Interviewer: The target is a Nudix hydrolase domain-containing protein from Sphingobacteriales: MFLFNVRVYGLLINEQNQILISDEEHQTVQFSKFPGGGLEYGEGLIDALKREFMEECETEIEVLDHIYTTDFFEKSSFNESQIISIYYLVKPLQTLKCHISTSICDFTSDALVKQSFRWIPIQDLTEADVTFLTDKIAIQKLQAAWKKKEA

The starting minibinder is: RRRERYERLYEELLELAKELLEAVEENEKLSDEEKEKVRDLVAEIFYNMSDSDPDGEDTLKDLKHSVEIIRKALKALADDEFSVEEFEEIFRRR

Modelled complex:
């Protein structure tokens, strides 16, 4: 049987044109990504994204434009699943309650899995700010859309 | 118990990943860019594993496979003639 893992991510941009990055650490293994997570059976993509932001950031969001859906075969590096990643532009409906830092990987907890968030001005965002290929591609797509808005 | 086997394999994976990441950092033949790429490959395994059910039918098998990937990467790093392309091949083999 063929297993699909559908993940939905939010490109959360505040009114100061800064985008939210999630830094995570599993013991010694660190990575940075856009907030989001797996689609659960029985929910739509927008509801899943809203659920993920409430779980991670205790923040209600408005889901805006679709930005990117992966269009190549991505096999999981862990199991036999195929991954589909979907990116939406979002904006916060309230001030974020999660830990926000001005430096990368500034964790405040000794928990086994750590998470910290930071803002990056859109004009300073590069592919080096995220770890995984699909997030890097999402940055390219976002930047193209953002350039049209400013033109 | 199955949970005990999962925890032992997970702990082994973490220890091996730490060893690999330390060896990569200390390696003088790898560029900074190549070191980053290896770190990203390791991170991808852990991110994709975090999305799995610890009690899933294939989870122990997949965890054992991830341990073997890291062991092969460690052996490849110890070889003076390895390349980043060899690491990518090891991580993509399933």
């Amino acid at each position: 049987m063929f297993l699909f893992n559908v993940r939905v991510y939010g490109l959360l941009i505040n009114e100061q044109n800064q985008i939210l990055i999630s830094d995570e650490e599993h013991q010694t293994v660190q990575f940075s990504k856009f907030p989001g997570g797996g689609l659960e059976y029985g929910e739509g993509l927008i509801d899943a994204l809203k659920r993920e932001f409430m779980e991670e950031c205790e923040t209600e969001i408005e889901v805006l434009d679709h930005i990117y859906t992966t269009d190549f075969f991505e096999k999981s590096s862990f199991n036999e699943s195929q991954i589909i990643s979907i990116y939406y532009l979002v904006k916060p409906l309230q001030t974020l309650k999660c830990h926000i830092s001005t430096s990368i990987c500034d964790f405040t907890s000794d928990a086994l899995v750590k998470q910290s968030f930071r803002w990056i001005p859109i004009q300073d965002l590069t592919e080096a700010d995220v770890t995984f290929l699909t997030d890097k591609i999402a940055i390219q797509k976002l930047q193209a859309a953002w350039k049209k808005k400013e033109a | 118990r199955r949970r005990e086997r999962y925890e032992r394999l997970y702990e082994e994976l973490l220890e091996l990943a730490k060893e690999l990441l330390e060896a990569v950092e200390e390696n003088e033949k790898l560029s900074d860019e190549e070191k980053e790429k290896v770190r990203d490959l390791v991170a991808e395994i852990f991110y994709n594993m975090s999305d799995s059910d610890p009690d899933g039918e294939d989870t122990l098998k997949d965890l054992k496979h991830s341990v073997e990937i890291i062991r092969k990467a460690l052996k490849a790093l110890a070889d003076d003639e390895f390349s980043v392309e060899e690491f990518e091949e090891i991580f993509r083999r399933r």

Designer: Every structure and binding outcome here is a computed prediction, with no laboratory measurement behind it.

Interviewer: What happens on changing the binder's isoleucine 45 to leucine?

Designer: Predicted affinity increases, and this mutant becomes the running best. Ile45, in helix 2, makes a backbone hydrogen bond to target Ser77, whereas leucine rests against both Ser77 and Phe78. Moving the side chain's branch outward probably fits this target loop better, although binder Glu44 loses its Ser77 contacts.

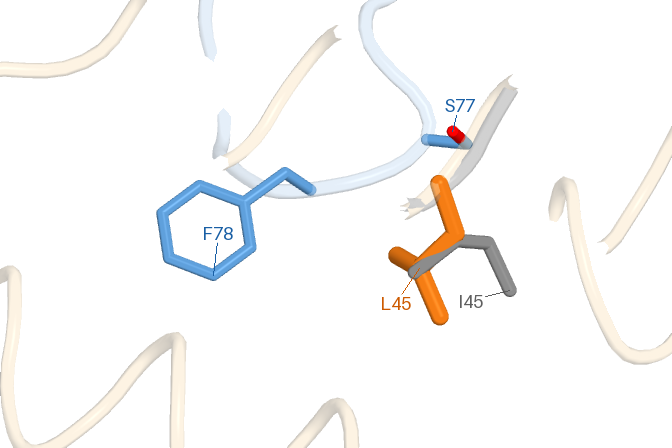
Isoleucine 45 to leucine beside target Ser77 and Phe78, with the old side chain gray, the new one orange and target residues blue. Each close-up shows one of several predicted models, with close polar atoms joined by dashes; a bond that most other predictions lack is treated as absent in the text.

Interviewer: What about glutamate 7 to leucine with asparagine 48 to isoleucine?

Designer: The pair underperforms in silico. Binder position 7, in helix 1, has no lasting target contact either way. Asn48, in helix 2, hydrogen-bonds to target Arg7 and Ser77, while isoleucine merely leans on Arg7 and Ile83. Binder Tyr47 gains a hydrogen bond to Arg7, but Asp51 loses one to target Asn5. Losing the polar bonds at 48 is the likely cost.

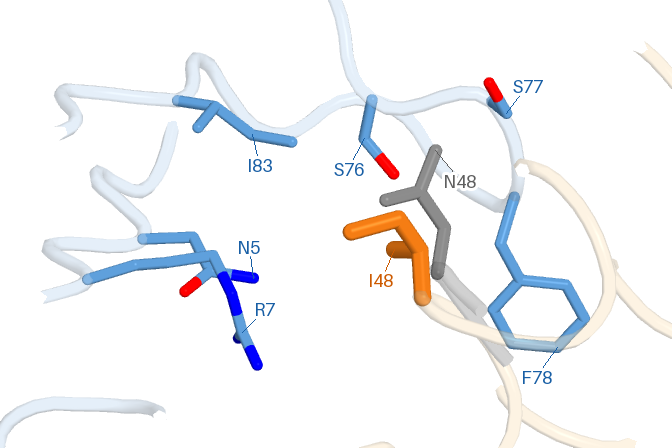
Asparagine 48 to isoleucine, with target Asn5, Arg7, Ser77 and Ile83.

Interviewer: And glutamate 44 to glutamine?

Designer: Predicted binding is about the same, so it isn't kept. Glutamine removes a negative charge from helix 2 near target Glu74 and still touches Phe132, which suggests that the repulsion costs little.

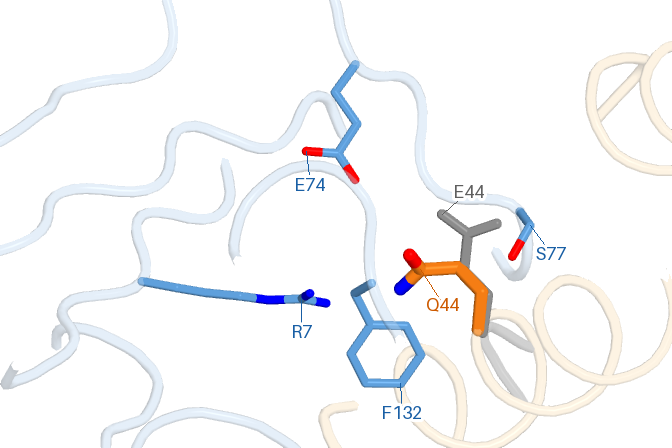
Glutamate 44 to glutamine, near target Glu74 and Phe132.

Interviewer: How about arginine 3 to aspartate with methionine 49 to alanine?

Designer: That comes out roughly level in the prediction, and the running best stands. Neither residue at binder position 3 steadily engages the target. At 49, in helix 2, alanine still reaches target Phe78, so methionine's length seems dispensable.

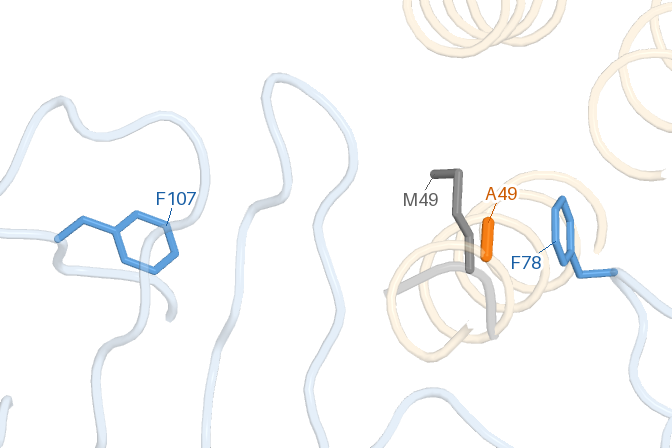
Methionine 49 to alanine, with target Phe78 and Phe107.

Interviewer: What of glutamate 7 to aspartate with methionine 49 to tyrosine?

Designer: Predicted affinity decreases sharply. Binder position 7 still has no steady partner. Tyr49 meets target Phe78 as methionine does, while binder Leu45 loses contact with target Ser77. A rigid, bulky ring may crowd this spot, though the contacts hardly explain so large a drop.

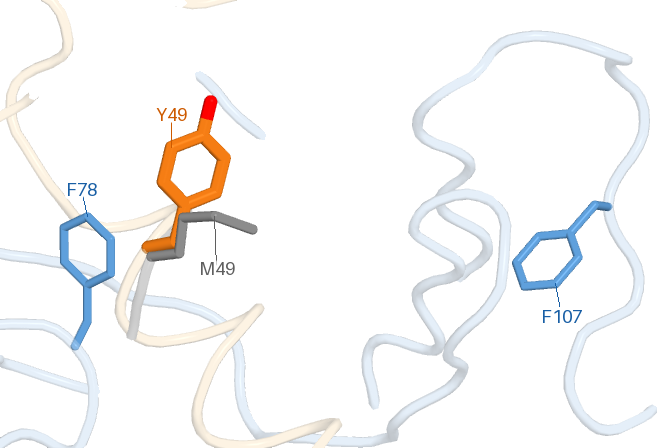
Methionine 49 to tyrosine, with target Phe78 and Phe107.

Interviewer: Take tyrosine 10 to phenylalanine, leucine 45 to tyrosine and aspartate 62 to glycine.

Designer: This mutant comes out far behind in the prediction. Phe10, in helix 1, picks up target Gln27, and Tyr45 keeps leucine's partners. In helix 3, Asp62 lies against target Phe78 and Asn79, but glycine only grazes Phe78. Glycine could also loosen the helix, or tyrosine could be too large at 45; the effects can't be separated.

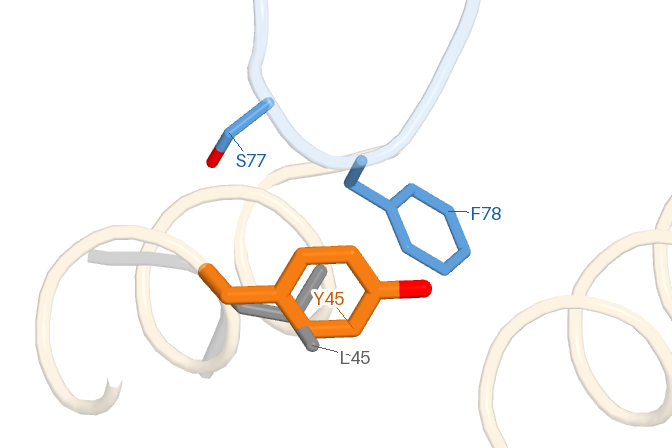
Leucine 45 to tyrosine, beside target Ser77 and Phe78.

Interviewer: And glutamate 7 to lysine, serine 50 to asparagine and arginine 94 to tyrosine?

Designer: Together they are expected to hurt binding. Lys7 finds no steady partner, and Asn50 hydrogen-bonds to target His26, which serine only brushes. At the binder's tail, Arg94 hydrogen-bonds to the backbone of target Phe78, whereas tyrosine just skims Phe73. That loss may outweigh the gain, but several other contacts shift too.

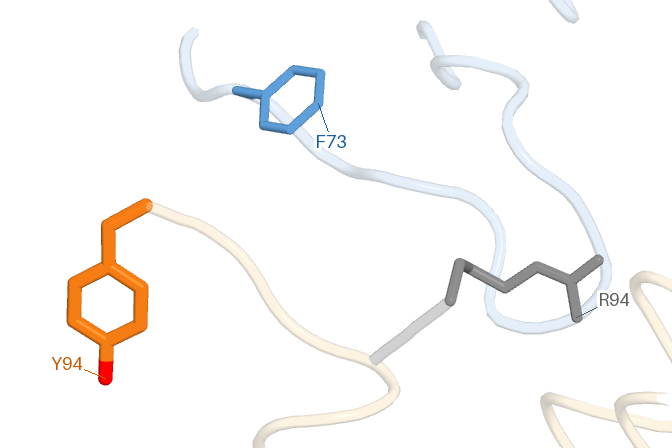
Arginine 94 to tyrosine near target Phe73, with the old binder laid onto the new pose.

Interviewer: What does asparagine 48 to threonine do alone?

Designer: It is predicted to impair binding. Threonine touches target Phe78 but gives up the hydrogen bonds to Arg7 and Ser77, and binder Asp51 again loses its bond to target Asn5. Polarity alone appears insufficient: the side chain probably needs asparagine's reach and shape.

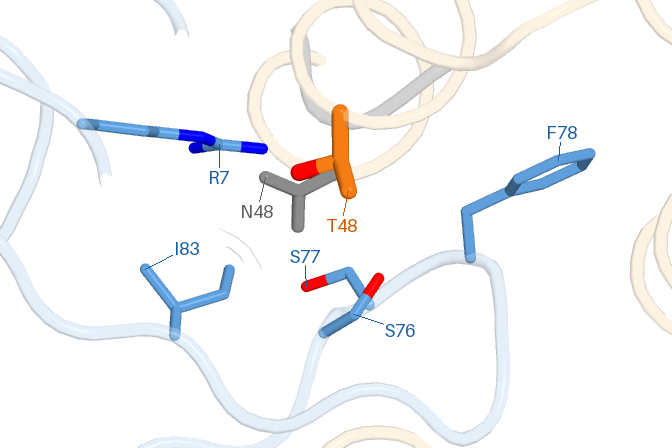
Asparagine 48 to threonine, among target Arg7, Ser77 and Phe78.

Interviewer: And asparagine 48 to leucine with arginine 94 to tryptophan?

Designer: The mutant underperforms severely in silico. Its placement on the target is too uncertain to describe new contacts. Plausibly, these hydrophobic side chains can't replace the hydrogen bonds from Asn48 to target Arg7 and Ser77, or from Arg94 to target Phe78.

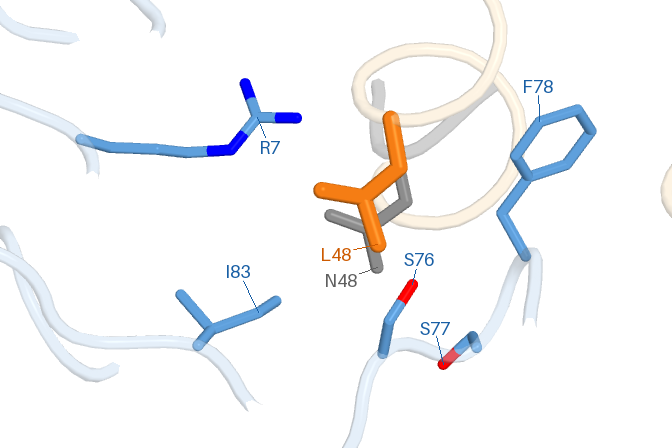
Asparagine 48 to leucine, with target Arg7, Ser77 and Phe78.

Interviewer: What comes of methionine 49 to isoleucine with aspartate 62 to asparagine?

Designer: The pair comes out ahead in the prediction, and both join the running best. Their partners are unchanged: target Phe78 for position 49, and Phe78 and Asn79 for 62. Elsewhere, binder Leu45 loses target Ser77, and binder Arg94 approaches the similarly charged target Lys75. These contacts don't explain the gain, and neither mutation can take sole credit.

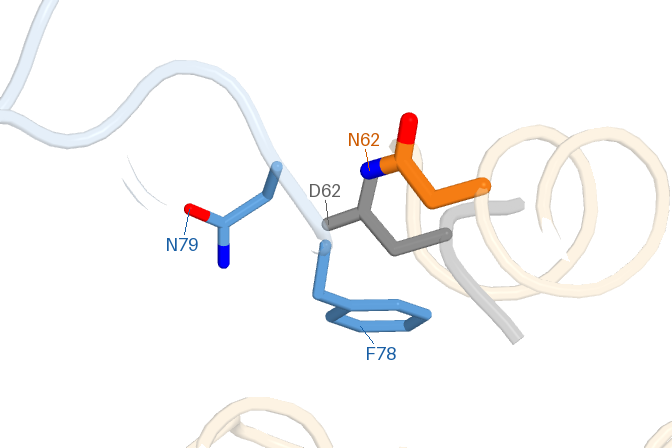
Aspartate 62 to asparagine, beside target Phe78 and Asn79.

Interviewer: How about aspartate 40 to asparagine with glutamate 44 to glutamine?

Designer: Predicted affinity hardly moves, so neither is carried forward here. Asn40, in helix 2, keeps aspartate's contact with target Thr131 and adds a hydrogen bond to its backbone, while Gln44 removes the repulsion with target Glu74. An added hydrogen bond may bring little when it replaces one to water.

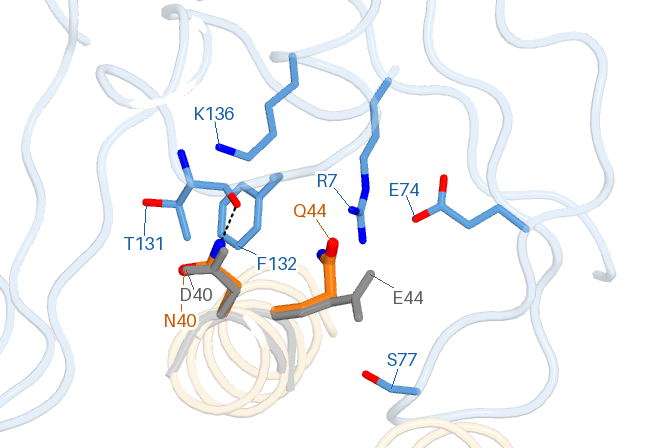
Aspartate 40 to asparagine and glutamate 44 to glutamine, with target Glu74, Thr131 and Phe132.

Interviewer: What about leucine 41 to arginine, glutamate 44 to glutamine and asparagine 48 to aspartate?

Designer: This mutant outperforms the running best in silico and replaces it. Leu41 has no steady target contact, but arginine reaches from helix 2 to hydrogen-bond with target Ser77. Asp48 turns the hydrogen bond with target Arg7 into a salt bridge and bonds to the Ser77 backbone. Aspartate keeps asparagine's shape and adds a complementary charge, which may set it apart from isoleucine, threonine and leucine. Gln44 stays against target Phe132. Since it changes little alone, 41 and 48 are likelier contributors, though neither is isolated.

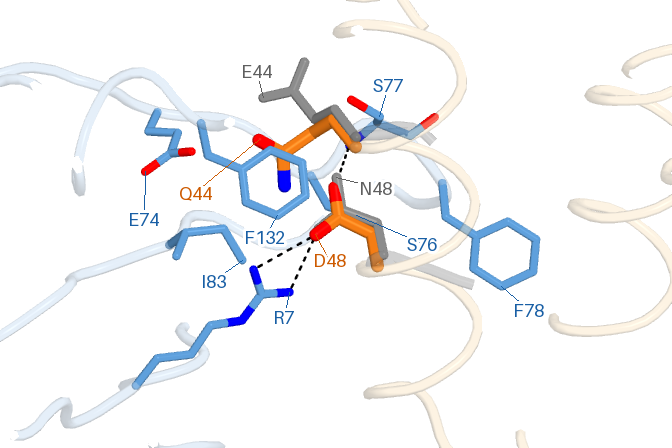
Asparagine 48 to aspartate and glutamate 44 to glutamine, with target Arg7, Glu74, Ser77 and Phe132.

Interviewer: And leucine 14 to alanine with aspartate 51 to glutamate?

Designer: They are predicted to improve binding, and both enter the running best. Ala14, in helix 1, touches target Gln27 just as leucine does. At the end of helix 2, Glu51 stays against target Arg7 without aspartate's salt bridge, but makes backbone hydrogen bonds with target Asn5 and Gly38. Binder Asp48 also gains a hydrogen bond to target Ser77. Glutamate's extra reach may be what helps, although alanine could contribute.

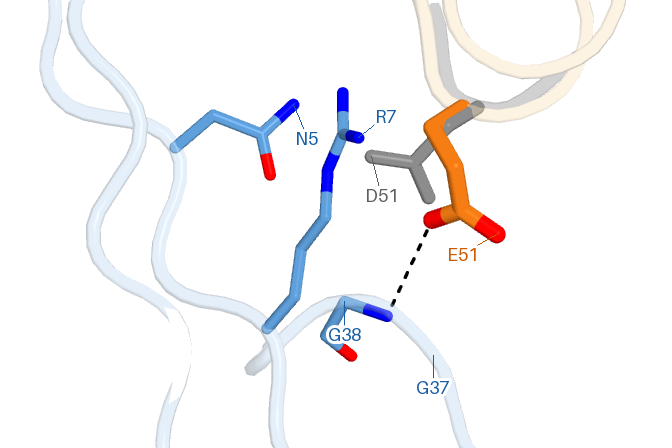
Aspartate 51 to glutamate, among target Asn5, Arg7, Gly37 and Gly38.

Interviewer: What happens with alanine 43 to glutamine and isoleucine 49 to leucine?

Designer: The prediction is essentially unchanged, and the running best stays. Ala43, in helix 2, nestles against target Phe31 and Phe132. Glutamine keeps Phe132 and trades Phe31 for Val29, Thr131 and a hydrogen bond to the Gln30 backbone. Leu49 still meets target Phe78. Other contacts come and go, so gains and losses may cancel.

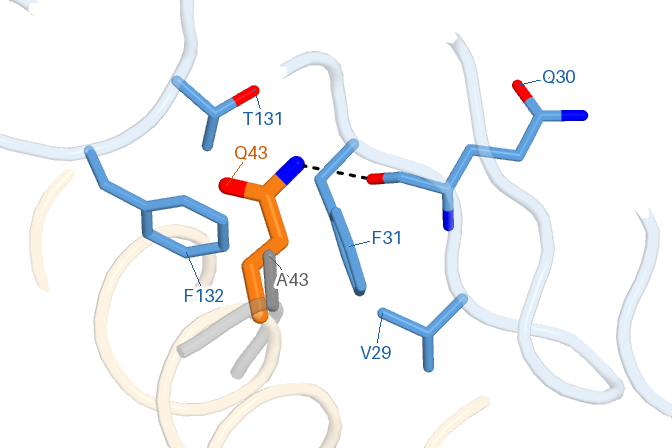
Alanine 43 to glutamine, with target Val29, Gln30, Phe31, Thr131 and Phe132.

Interviewer: And alanine 17 to methionine, tyrosine 47 to glutamate and glutamate 51 to tyrosine?

Designer: Predicted affinity decreases. Met17, in helix 1, loses alanine's faint contact with target Val29. Tyr47, in helix 2, lies against target Arg7, Phe31, Lys33 and Phe132 and hydrogen-bonds to Tyr9. Glutamate keeps only Lys33 and Phe132, and puts its charge near target Glu24. Tyr51 takes over the bond to Tyr9 and touches target Arg7, Gly37 and Gly38, but lacks Glu51's backbone bonds. The ring at 51 apparently doesn't make up for these losses.

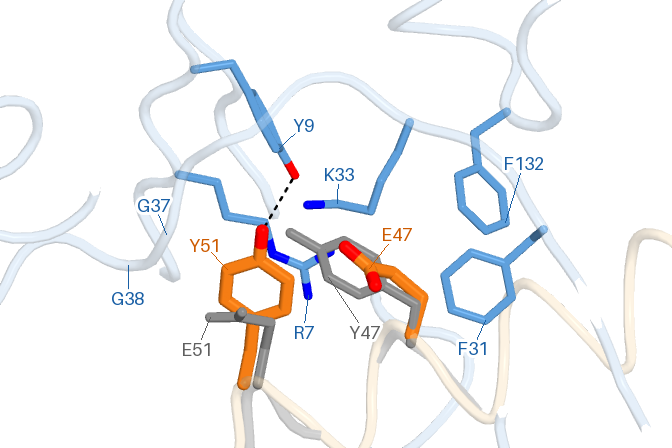
Tyrosine 47 to glutamate and glutamate 51 to tyrosine, with target Arg7, Tyr9, Phe31, Lys33, Gly38 and Phe132.

Interviewer: Which design is best overall?

Designer: The one carrying Ala14, Arg41, Gln44, Leu45, Asp48, Ile49, Glu51 and Asn62. It comes out far ahead of the start in the prediction, with a confidently modelled interface.

Its sequence is: RRRERYERLYEELAELAKELLEAVEENEKLSDEEKEKVRDRVAQLFYDISESDPDGEDTLKNLKHSVEIIRKALKALADDEFSVEEFEEIFRRR

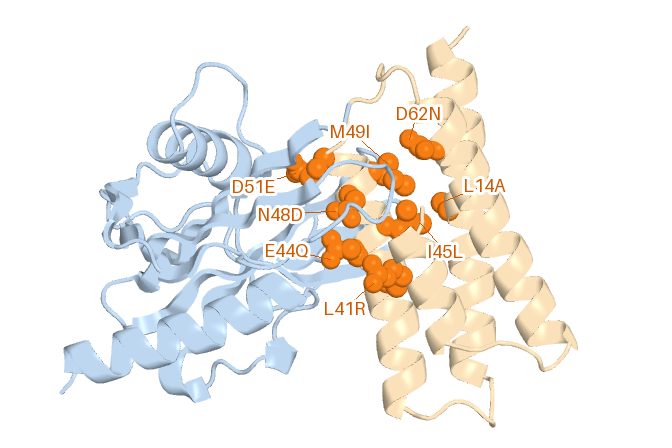
The whole final complex, with the target pale blue, the binder pale orange and side chains that differ from the start as orange spheres.

Interviewer: So what does this target want from a binder?

Designer: The predictions favor an interface carried by helix 2. Around target Arg7, they favor acidic hydrogen-bonding side chains, aspartate at binder position 48 and glutamate at 51. Beside them, Tyr47 bonds to target Tyr9 and, with Ala43, covers target Phe31 and Phe132.

On the target's Ser77 and Phe78 loop, they favor aliphatic residues, leucine at 45 and isoleucine at 49, though 49 seems to tolerate other nonaromatic hydrophobic side chains. Asn62 adds support from helix 3, and arginines at 41 and 94 supply hydrogen bonds. Positions 40 and 44 accept either an acid or its amide.

The clearest thing to avoid is a side chain at 48 that gives up the polar bonds to target Arg7 and Ser77. Aromatic rings at 45, 49 or 94, glycine at 62, and exchanging the residues at 47 and 51 also look unfavorable, though each appears only alongside other mutations.